# A minibinder against a cupin domain-containing protein

Target, a cupin domain-containing protein: MSATSILPTNREWFRHLISGRPHQVIGGPDDPYLRRWYLIPRNPLINVYLHQFLRSDDDRALHDHPWWFVSLILRGEYEEITGRYSENAKLRRRGSIAFRPAEWRHRVQLTRRPVPGRSIIEWPELPCWTLIVTGRRTRSWGFWCPNWVRSQYTRHGWERDGERFIHWRDFGDAGCGEIDES

Starting binder, 71 residues: MKKKKDLYVVFKRKRKKDSDDIKIGDPIEIVTDKEEAEKFLIEKYKEVEEENNKESSKWLYSYTVEPYRIR

The predicted pose of the binder on its target:
């Protein structure tokens, strides 16, 4: 489990920043997902972060956010996956800037470096650096899981049938499959 | 006690080499076994590798596996 959020004094914040160490590492030290630096002291109104994505977002669902944000790709690239059924995608490259409202549903999928002799699922993901500006926390957030039902009308035997919201606190190991089993 | 199930939905995707827009088609395969989906993905990438490497080709093809819950 990650340490509780680092909420340094301004002196500690500045010391951390000039050291080059991130103020926060999400995903834990053994398999980090996102490194975050606070480019201004954290506050309840507006925040400016430097992000280094080390792994793609959880691929089990798209998520929304508690605040609006502006995102700038500084180095590298990623695919932004969107749509109720993950049916839309756009490649974002260095220099891309985008505004997203809090309710925007997406996930980040890093591109992979081809490695001779390995299958595509073994290729390492390439890190991506972004600059993020966020606004005030205005809402709760979580994951939007599409529903699929059996269908006789499609070749693969399934069709789309709505979606459900799972609060981030409730989105555990089973992901979109989490329901009360008792 | 209800058992949870996932689907693994395979999409074929394409992007023009001069565009950032990725076009995603209808699902080409849906399975309930993650390893089966991964084998399918590996096989499909091999099928498009030659075309993707051609300098004259205007499209780059890729595939994804998306996990979804069965309702």
């Amino acid at each position: 489990m990650s340490a509780t959020s680092i909420l340094p004094t301004n002196r500690e914040w500045f010391r951390h920043l000039i050291s080059g160490r991130p103020h926060q590492v999400i995903g834990g030290p053994d398999d980090p997902y996102l490194r975050r630096w606070y480019l201004i002291p954290r506050n309840p109104l507006i925040n400016v972060y430097l992000h280094q994505f080390l792994r793609s977002d959880d691929d089990r669902a798209l998520h929304d956010h508690p605040w609006w944000f502006v995102s700038l790709i500084l180095r590298g690239e990623y695919e932004e996956i969107t749509g109720r059924y993950s049916e839309n995608a756009k490649l974002r490259r260095r220099g891309s800037i985008a505004f997203r409202p809090a309710e925007w549903r997406h996930r980040v999928q890093l591109t992979r470096r081809p490695v001779p002799g390995r299958s595509i699922i073994e290729w390492p993901e390439l890190p991506c650096w972004t600059l993020i500006v966020t606004g005030r926390r205005t809402r709760s957030w979580g994951f939007w899981c599409p529903n699929w039902v059996r269908s006789q009308y499609t070749r693969h035997g399934w069709e789309r049938d709505g979606e459900r919201f799972i609060h981030w606190r409730d989105f555990g190991d089973a992901g979109c499959g989490e329901i009360d089993e008792s | 006690m209800k058992k949870k199930k996932d689907l693994y939905v395979v999409f074929k995707r394409k992007r023009k080499k001069d565009s950032d827009d990725i076009k995603i088609g209808d699902p080409i395969e849906i399975v309930t076994d993650k390893e089966e989906a991964e084998k399918f993905l590996i096989e499909k990438y091999k099928e498009v590798e030659e075309e993707n490497n051609k300098e004259s080709s205007k499209w780059l093809y890729s595939y994804t596996v998306e996990p979804y819950r069965i309702r």

The site on the target includes the strand residues W148 and W158 with nearby H156, a stretch from Y85 to R93, a loop bearing D59 and R60, and the helical residues I120 and I121. The binder faces it with three strands, a helix and loops.

All structures and binding effects described here are computed, not measured. Each step introduces mutations into the reference, the best binder so far, and is compared with it.

## The loops and the first two strands

Step 1. What does K2V/P27R, in two binder loops, do?

Prediction: Binding is greatly reduced. In the reference, K2 has no steady contact and P27 only grazes target W148, H156 and R160. The variant cannot be placed on the target with confidence, so the cause stays unknown.

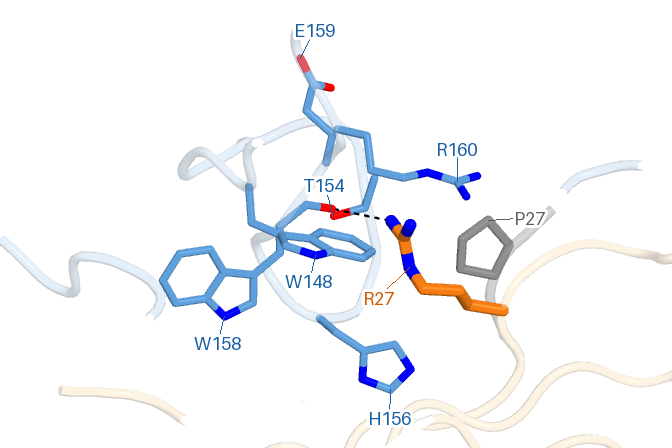
P27R near target W148, H156 and R160, with the old side chain gray, the new one orange and target residues blue. Each close-up shows one of several predicted models, with close polar atoms joined by dashes; the discussion ignores those that don't recur across predictions.

Step 2. How does I30F/I42L/Y45E, in strand 2 and the helix, fare?

Prediction: Affinity decreases. F30 adds target W148 to the H156 and W158 contacts of I30. In the helix, however, L42 and E45 largely give up the packing against target S119, I120 and I121. That loss may outweigh the gain, but the three effects cannot be separated here.

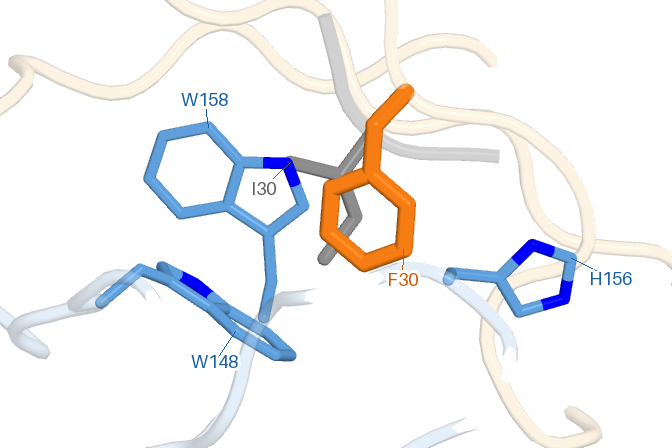
I30F with target W148, H156 and W158.

Step 3. What follows from D20W/P67H, in a loop and strand 3?

Prediction: The pair weakens binding. W20 keeps the backbone hydrogen bond to target L91 but, being uncharged, loses the salt bridge to R93. H67 trades packing on target D59 and R60 for a backbone hydrogen bond to D59, and the binder shifts. The lost charge pair is one plausible cause.

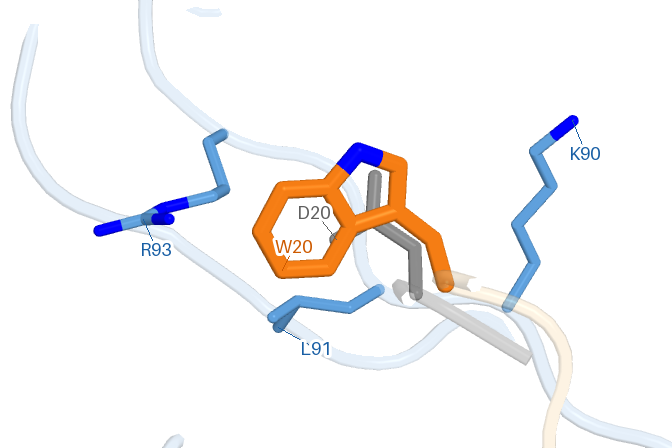
D20W with target K90, L91 and R93.

Step 4. What happens with R15Y in strand 1?

Prediction: Affinity is much lower. R15 rests on target L91, despite the like charge of R93 nearby, while Y15 finds no steady partner. The binder moves, and its L7 and V9 leave target W148. Arginine's long, flexible chain may fit here in a way that a rigid ring cannot.

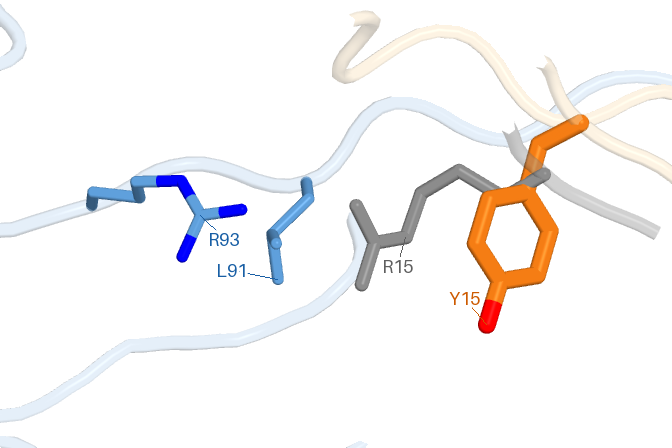
R15Y with target L91 and R93.

## Strand 3 and its surroundings

Step 5. What is the effect of Y45E/P67T, in the helix and strand 3?

Prediction: Binding is essentially unchanged. E45 only brushes target I120, where tyrosine packed, and T67 replaces proline's packing with a backbone hydrogen bond to target D59. The pose shifts, and new contacts, including a salt bridge from binder D26 to target R160, may offset the losses.

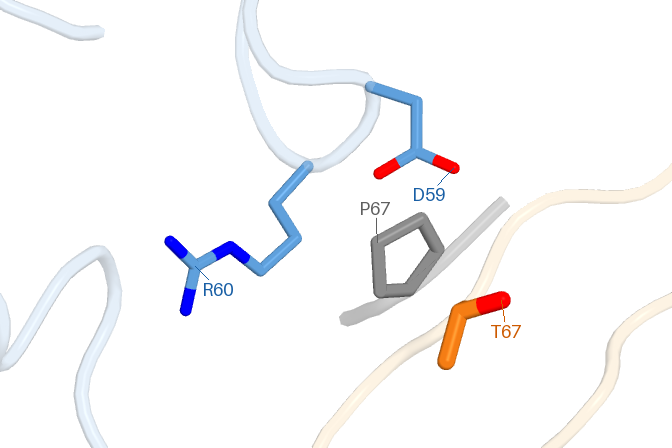
P67T with target D59 and R60.

Step 6. What about Y45Q/Y68Q, which replaces a tyrosine in both the helix and strand 3?

Prediction: Affinity increases, and this variant becomes the reference. Q45 has no steady contact in this model. Y68 packed on target P146 and W148 and hydrogen-bonded to the Y85 backbone, whereas Q68 both packs on W148 and hydrogen-bonds to it. A slimmer, polar side chain may suit this spot, though neither mutation is tested alone.

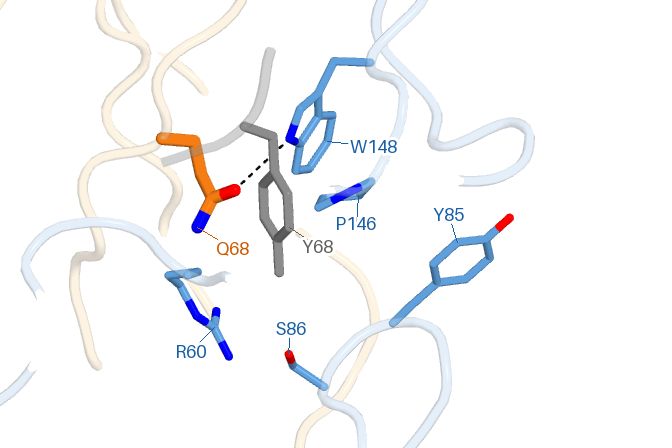
Y68Q with target Y85, P146 and W148.

Step 7. Does P67K in strand 3 change binding?

Prediction: Affinity stays about the same. Proline in this reference only grazes target R60, and lysine is similarly loose against D59 and R60. Its positive charge forms no salt bridge.

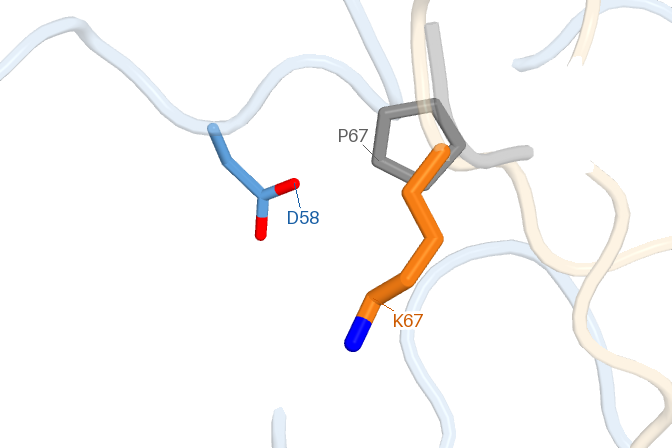
P67K with target D58.

Step 8. How does R69K, also in strand 3, compare?

Prediction: Binding is reduced. R69 lightly touches target D59 and the stretch from D173 to G177, while K69 packs only on A174. The charge is the same, so arginine's reach and broad guanidinium group may be what matters.

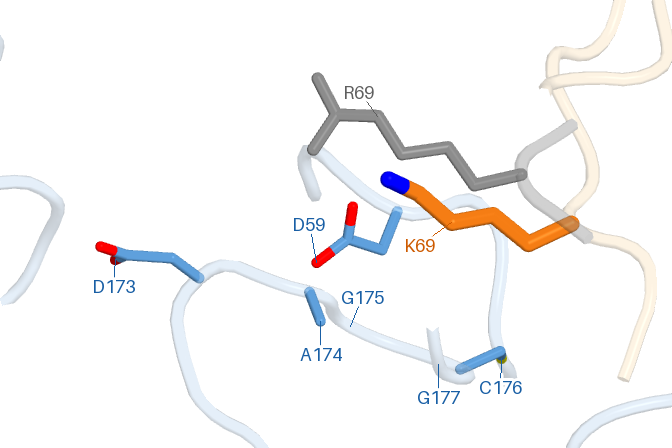
R69K with target D59 and D173 to G177.

Step 9. What comes of M1N/I30Y/I70F, at the N-terminus and in strands 2 and 3?

Prediction: These mutations sharply weaken binding. N1 loses a faint contact with target E181, Y30 loses W158, and F70 exchanges W148 for I179. Binder L7 and V9 also come off the tryptophans. Two added rings may crowd this cluster, although no single mutation can be blamed.

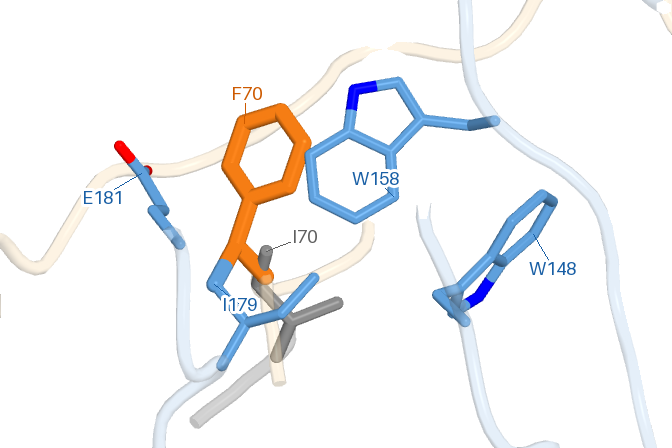
I70F with target W148, W158 and I179.

## The hydrophobic face and adjoining loop

Step 10. What does the loop mutation D21W do?

Prediction: Binding is much as before. D21 skims target A89 and K90, and W21 packs on K90. The added contact brings no clear benefit, so the reference stays.

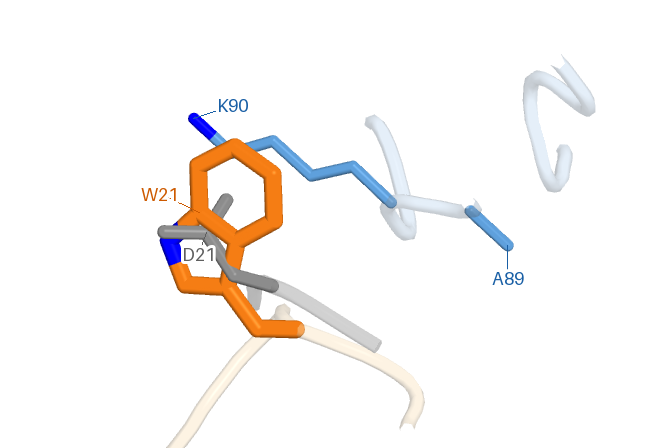
D21W with target A89 and K90.

Step 11. How does I30F in strand 2 fare alone?

Prediction: Affinity is higher, and F30 is carried forward. Both side chains pack on target W148, H156 and W158 here, but a flat ring may fit these aromatics better. The pose also shifts, bringing binder F11 onto target E87 and E66 onto S86 while giving up bonds to R155. This result suggests that the helix mutations caused the decrease in step 2.

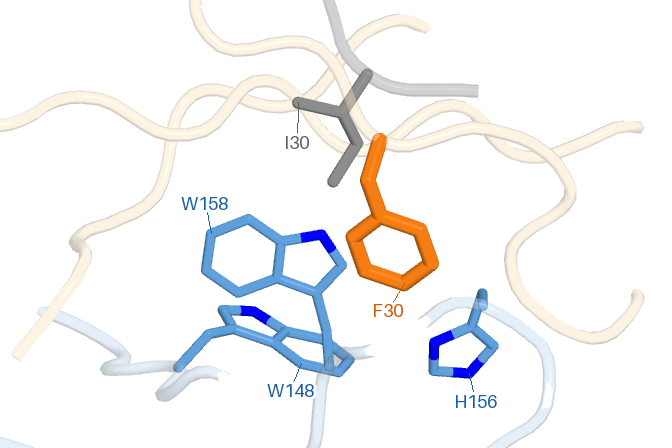
I30F with target W148, H156 and W158.

Step 12. What is the effect of I70L in strand 3?

Prediction: Affinity falls steeply. I70 packs on target W158, but L70 leaves it and only brushes I179. Binder Q68 also loses its packing on target Y85. The two isomers are the same size, so shape probably matters, perhaps along with the preference of β-branched isoleucine for strands.

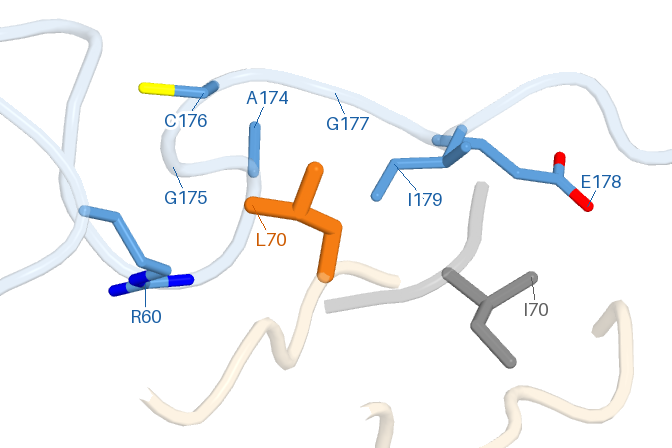
I70L with target R60, G177 and I179, the old binder laid onto the new pose.

Step 13. What happens with E38V/Q68L, in the helix and strand 3?

Prediction: Binding is strongly reduced. V38 packs on target I121, which glutamate hardly reached. L68 still touches target W148, but cannot make glutamine's hydrogen bonds to W148 and the Y85 backbone. Losing these is a likely cause, and binder R69 also loses its backbone bond to target P146.

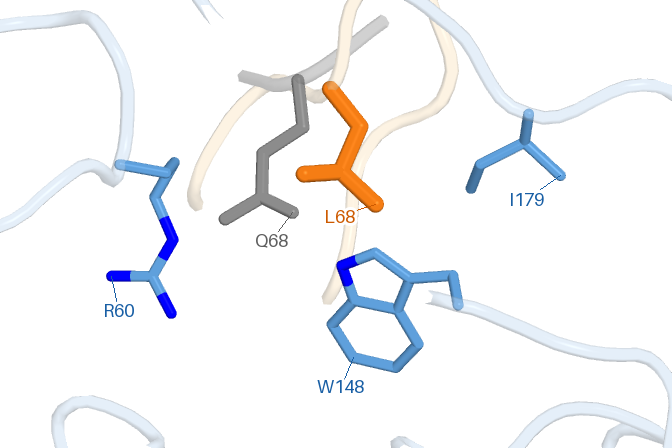
Q68L with target R60, W148 and I179, the old binder laid onto the new pose.

## The rim and the three strands

Step 14. What does K5R/K34R/T64S, in the first loop, the helix and strand 3, do?

Prediction: Binding is improved, making this the new reference. Neither lysine had a steady contact, whereas R5 packs on target G177 and R34 forms a salt bridge with target D59. S64 gives up a marginal contact with target Q109. Arginine's reach may explain the gain, but the credit belongs to the set.

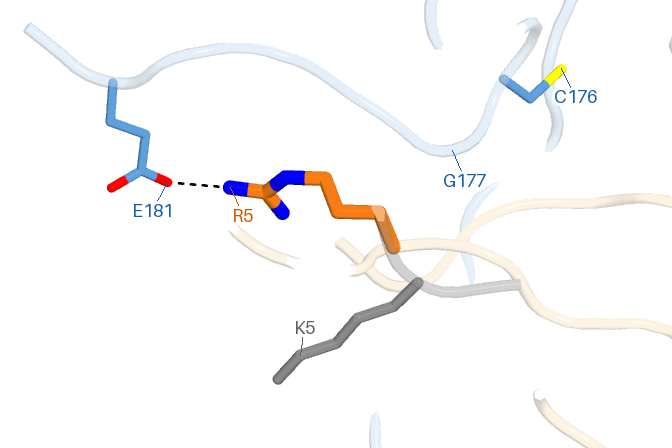
K5R with target C176, G177 and E181.

Step 15. How does P27A/Q68L, in a loop and strand 3, compare?

Prediction: Affinity is far lower. Of proline's light contacts with target W148, H156 and R160, A27 retains only H156. L68 again lacks glutamine's hydrogen bonds, and binder V9 again leaves target W148. The repeat with a different accompanying mutation points toward Q68L.

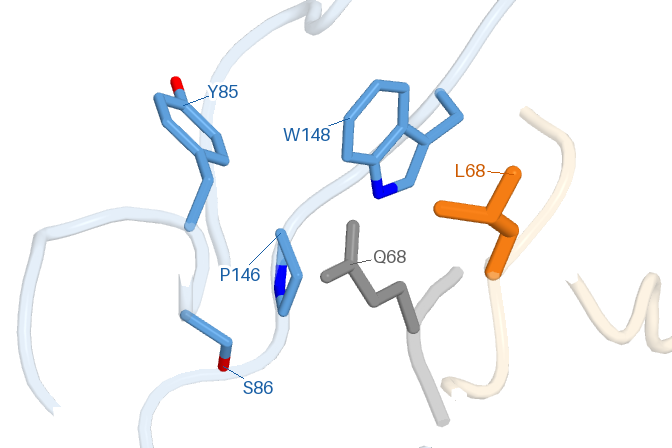
Q68L with target Y85, P146 and W148.

Step 16. What follows from L7I/F30L/Q68N, one mutation in each strand?

Prediction: The combination greatly weakens binding. I7 and L30 keep their predecessors' partners around target W148 and W158. The shorter N68 still hydrogen-bonds to W148 but no longer reaches target Y85. That loss and the missing ring at position 30 may both contribute.

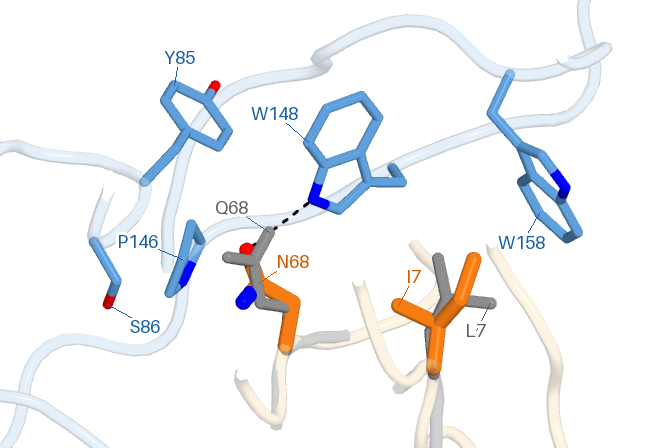
Q68N and L7I with target Y85, P146, W148 and W158.

Step 17. What about L7M/S19R/P67A, in strand 1, a loop and strand 3?

Prediction: Affinity is roughly unchanged, and the reference stays. M7 keeps target W158 but loses W148, and A67 keeps R60 but loses D59. R19, like serine, merely grazes target R93. These modest losses appear to be tolerated.

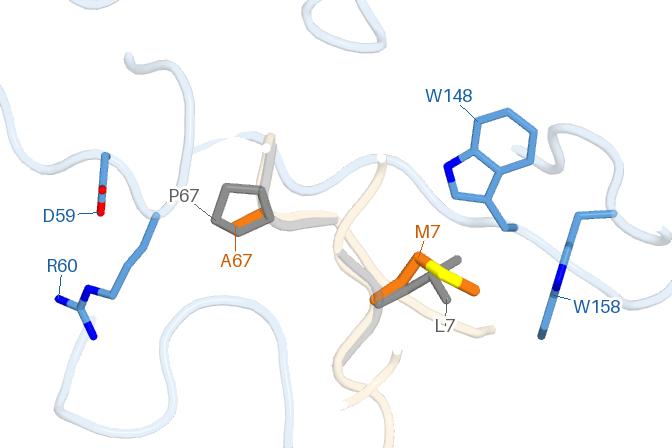
L7M and P67A with target D59, R60, W148 and W158.

Step 18. What is the effect of R15Q/F30Y, in strands 1 and 2?

Prediction: Affinity decreases sharply. Q15 loses arginine's contact with target L91, while Y30 keeps all of phenylalanine's partners. The binder shifts, and its L7 and V9 leave target W148. The resemblance to step 4 implicates the loss of R15, though the added hydroxyl may also matter.

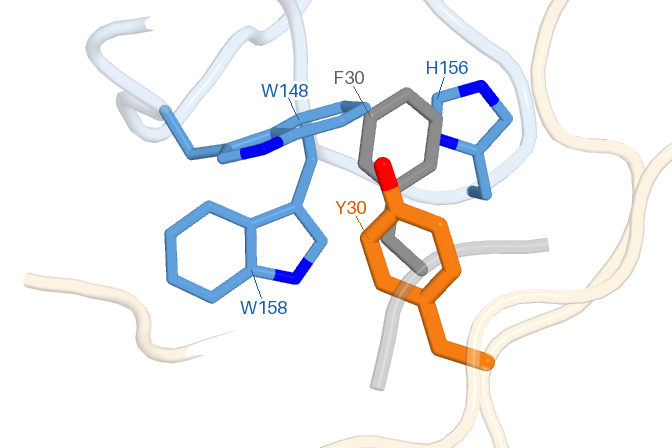
F30Y with target W148, H156 and W158.

## The whole interface

The best design is the reference from step 14, carrying K5R/I30F/K34R/Y45Q/T64S/Y68Q. Its predicted affinity is much higher than that of the starting binder, and its interface is modelled with confidence.

Final binder: MKKKRDLYVVFKRKRKKDSDDIKIGDPIEFVTDREEAEKFLIEKQKEVEEENNKESSKWLYSYSVEPQRIR

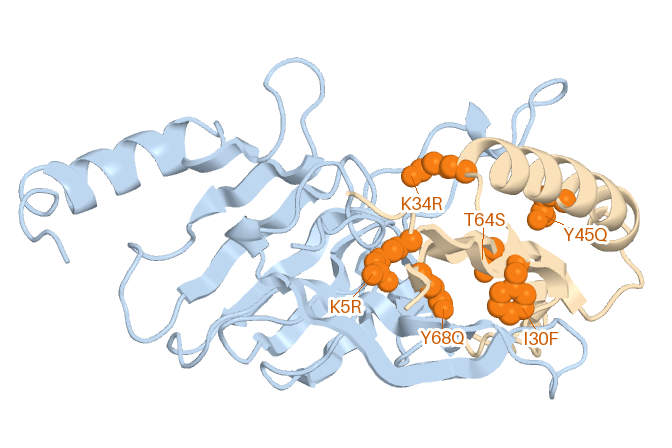
The final complex, with the target pale blue, the binder pale orange and side chains that differ from the start as orange spheres.

The predictions favor a closely fitted hydrophobic cluster on target W148 and W158, made of binder L7, V9, F30 and I70. Phenylalanine is preferred to isoleucine at 30, and isoleucine to leucine at 70. Beside them, they favor glutamine at 68, long and polar enough to hydrogen-bond to both target W148 and the Y85 backbone.

Arginine is favored at binder position 15, against target L91, and at 69, against target C145 and C176. The best model also has salt bridges from binder R13, D20, R34, E66 and R71 to target E79, R93, D59, R107 and D161, respectively, though none is tested in isolation. Binder positions 21 and 67 appear tolerant, with no predicted gain from the alternatives tried alone.

The predictions argue against R15Y, R69K and I70L, each unfavorable by itself. With less certainty, since they appear only in combinations, they also argue against leucine or asparagine at 68, tyrosine at 30 and removing the charge at 20.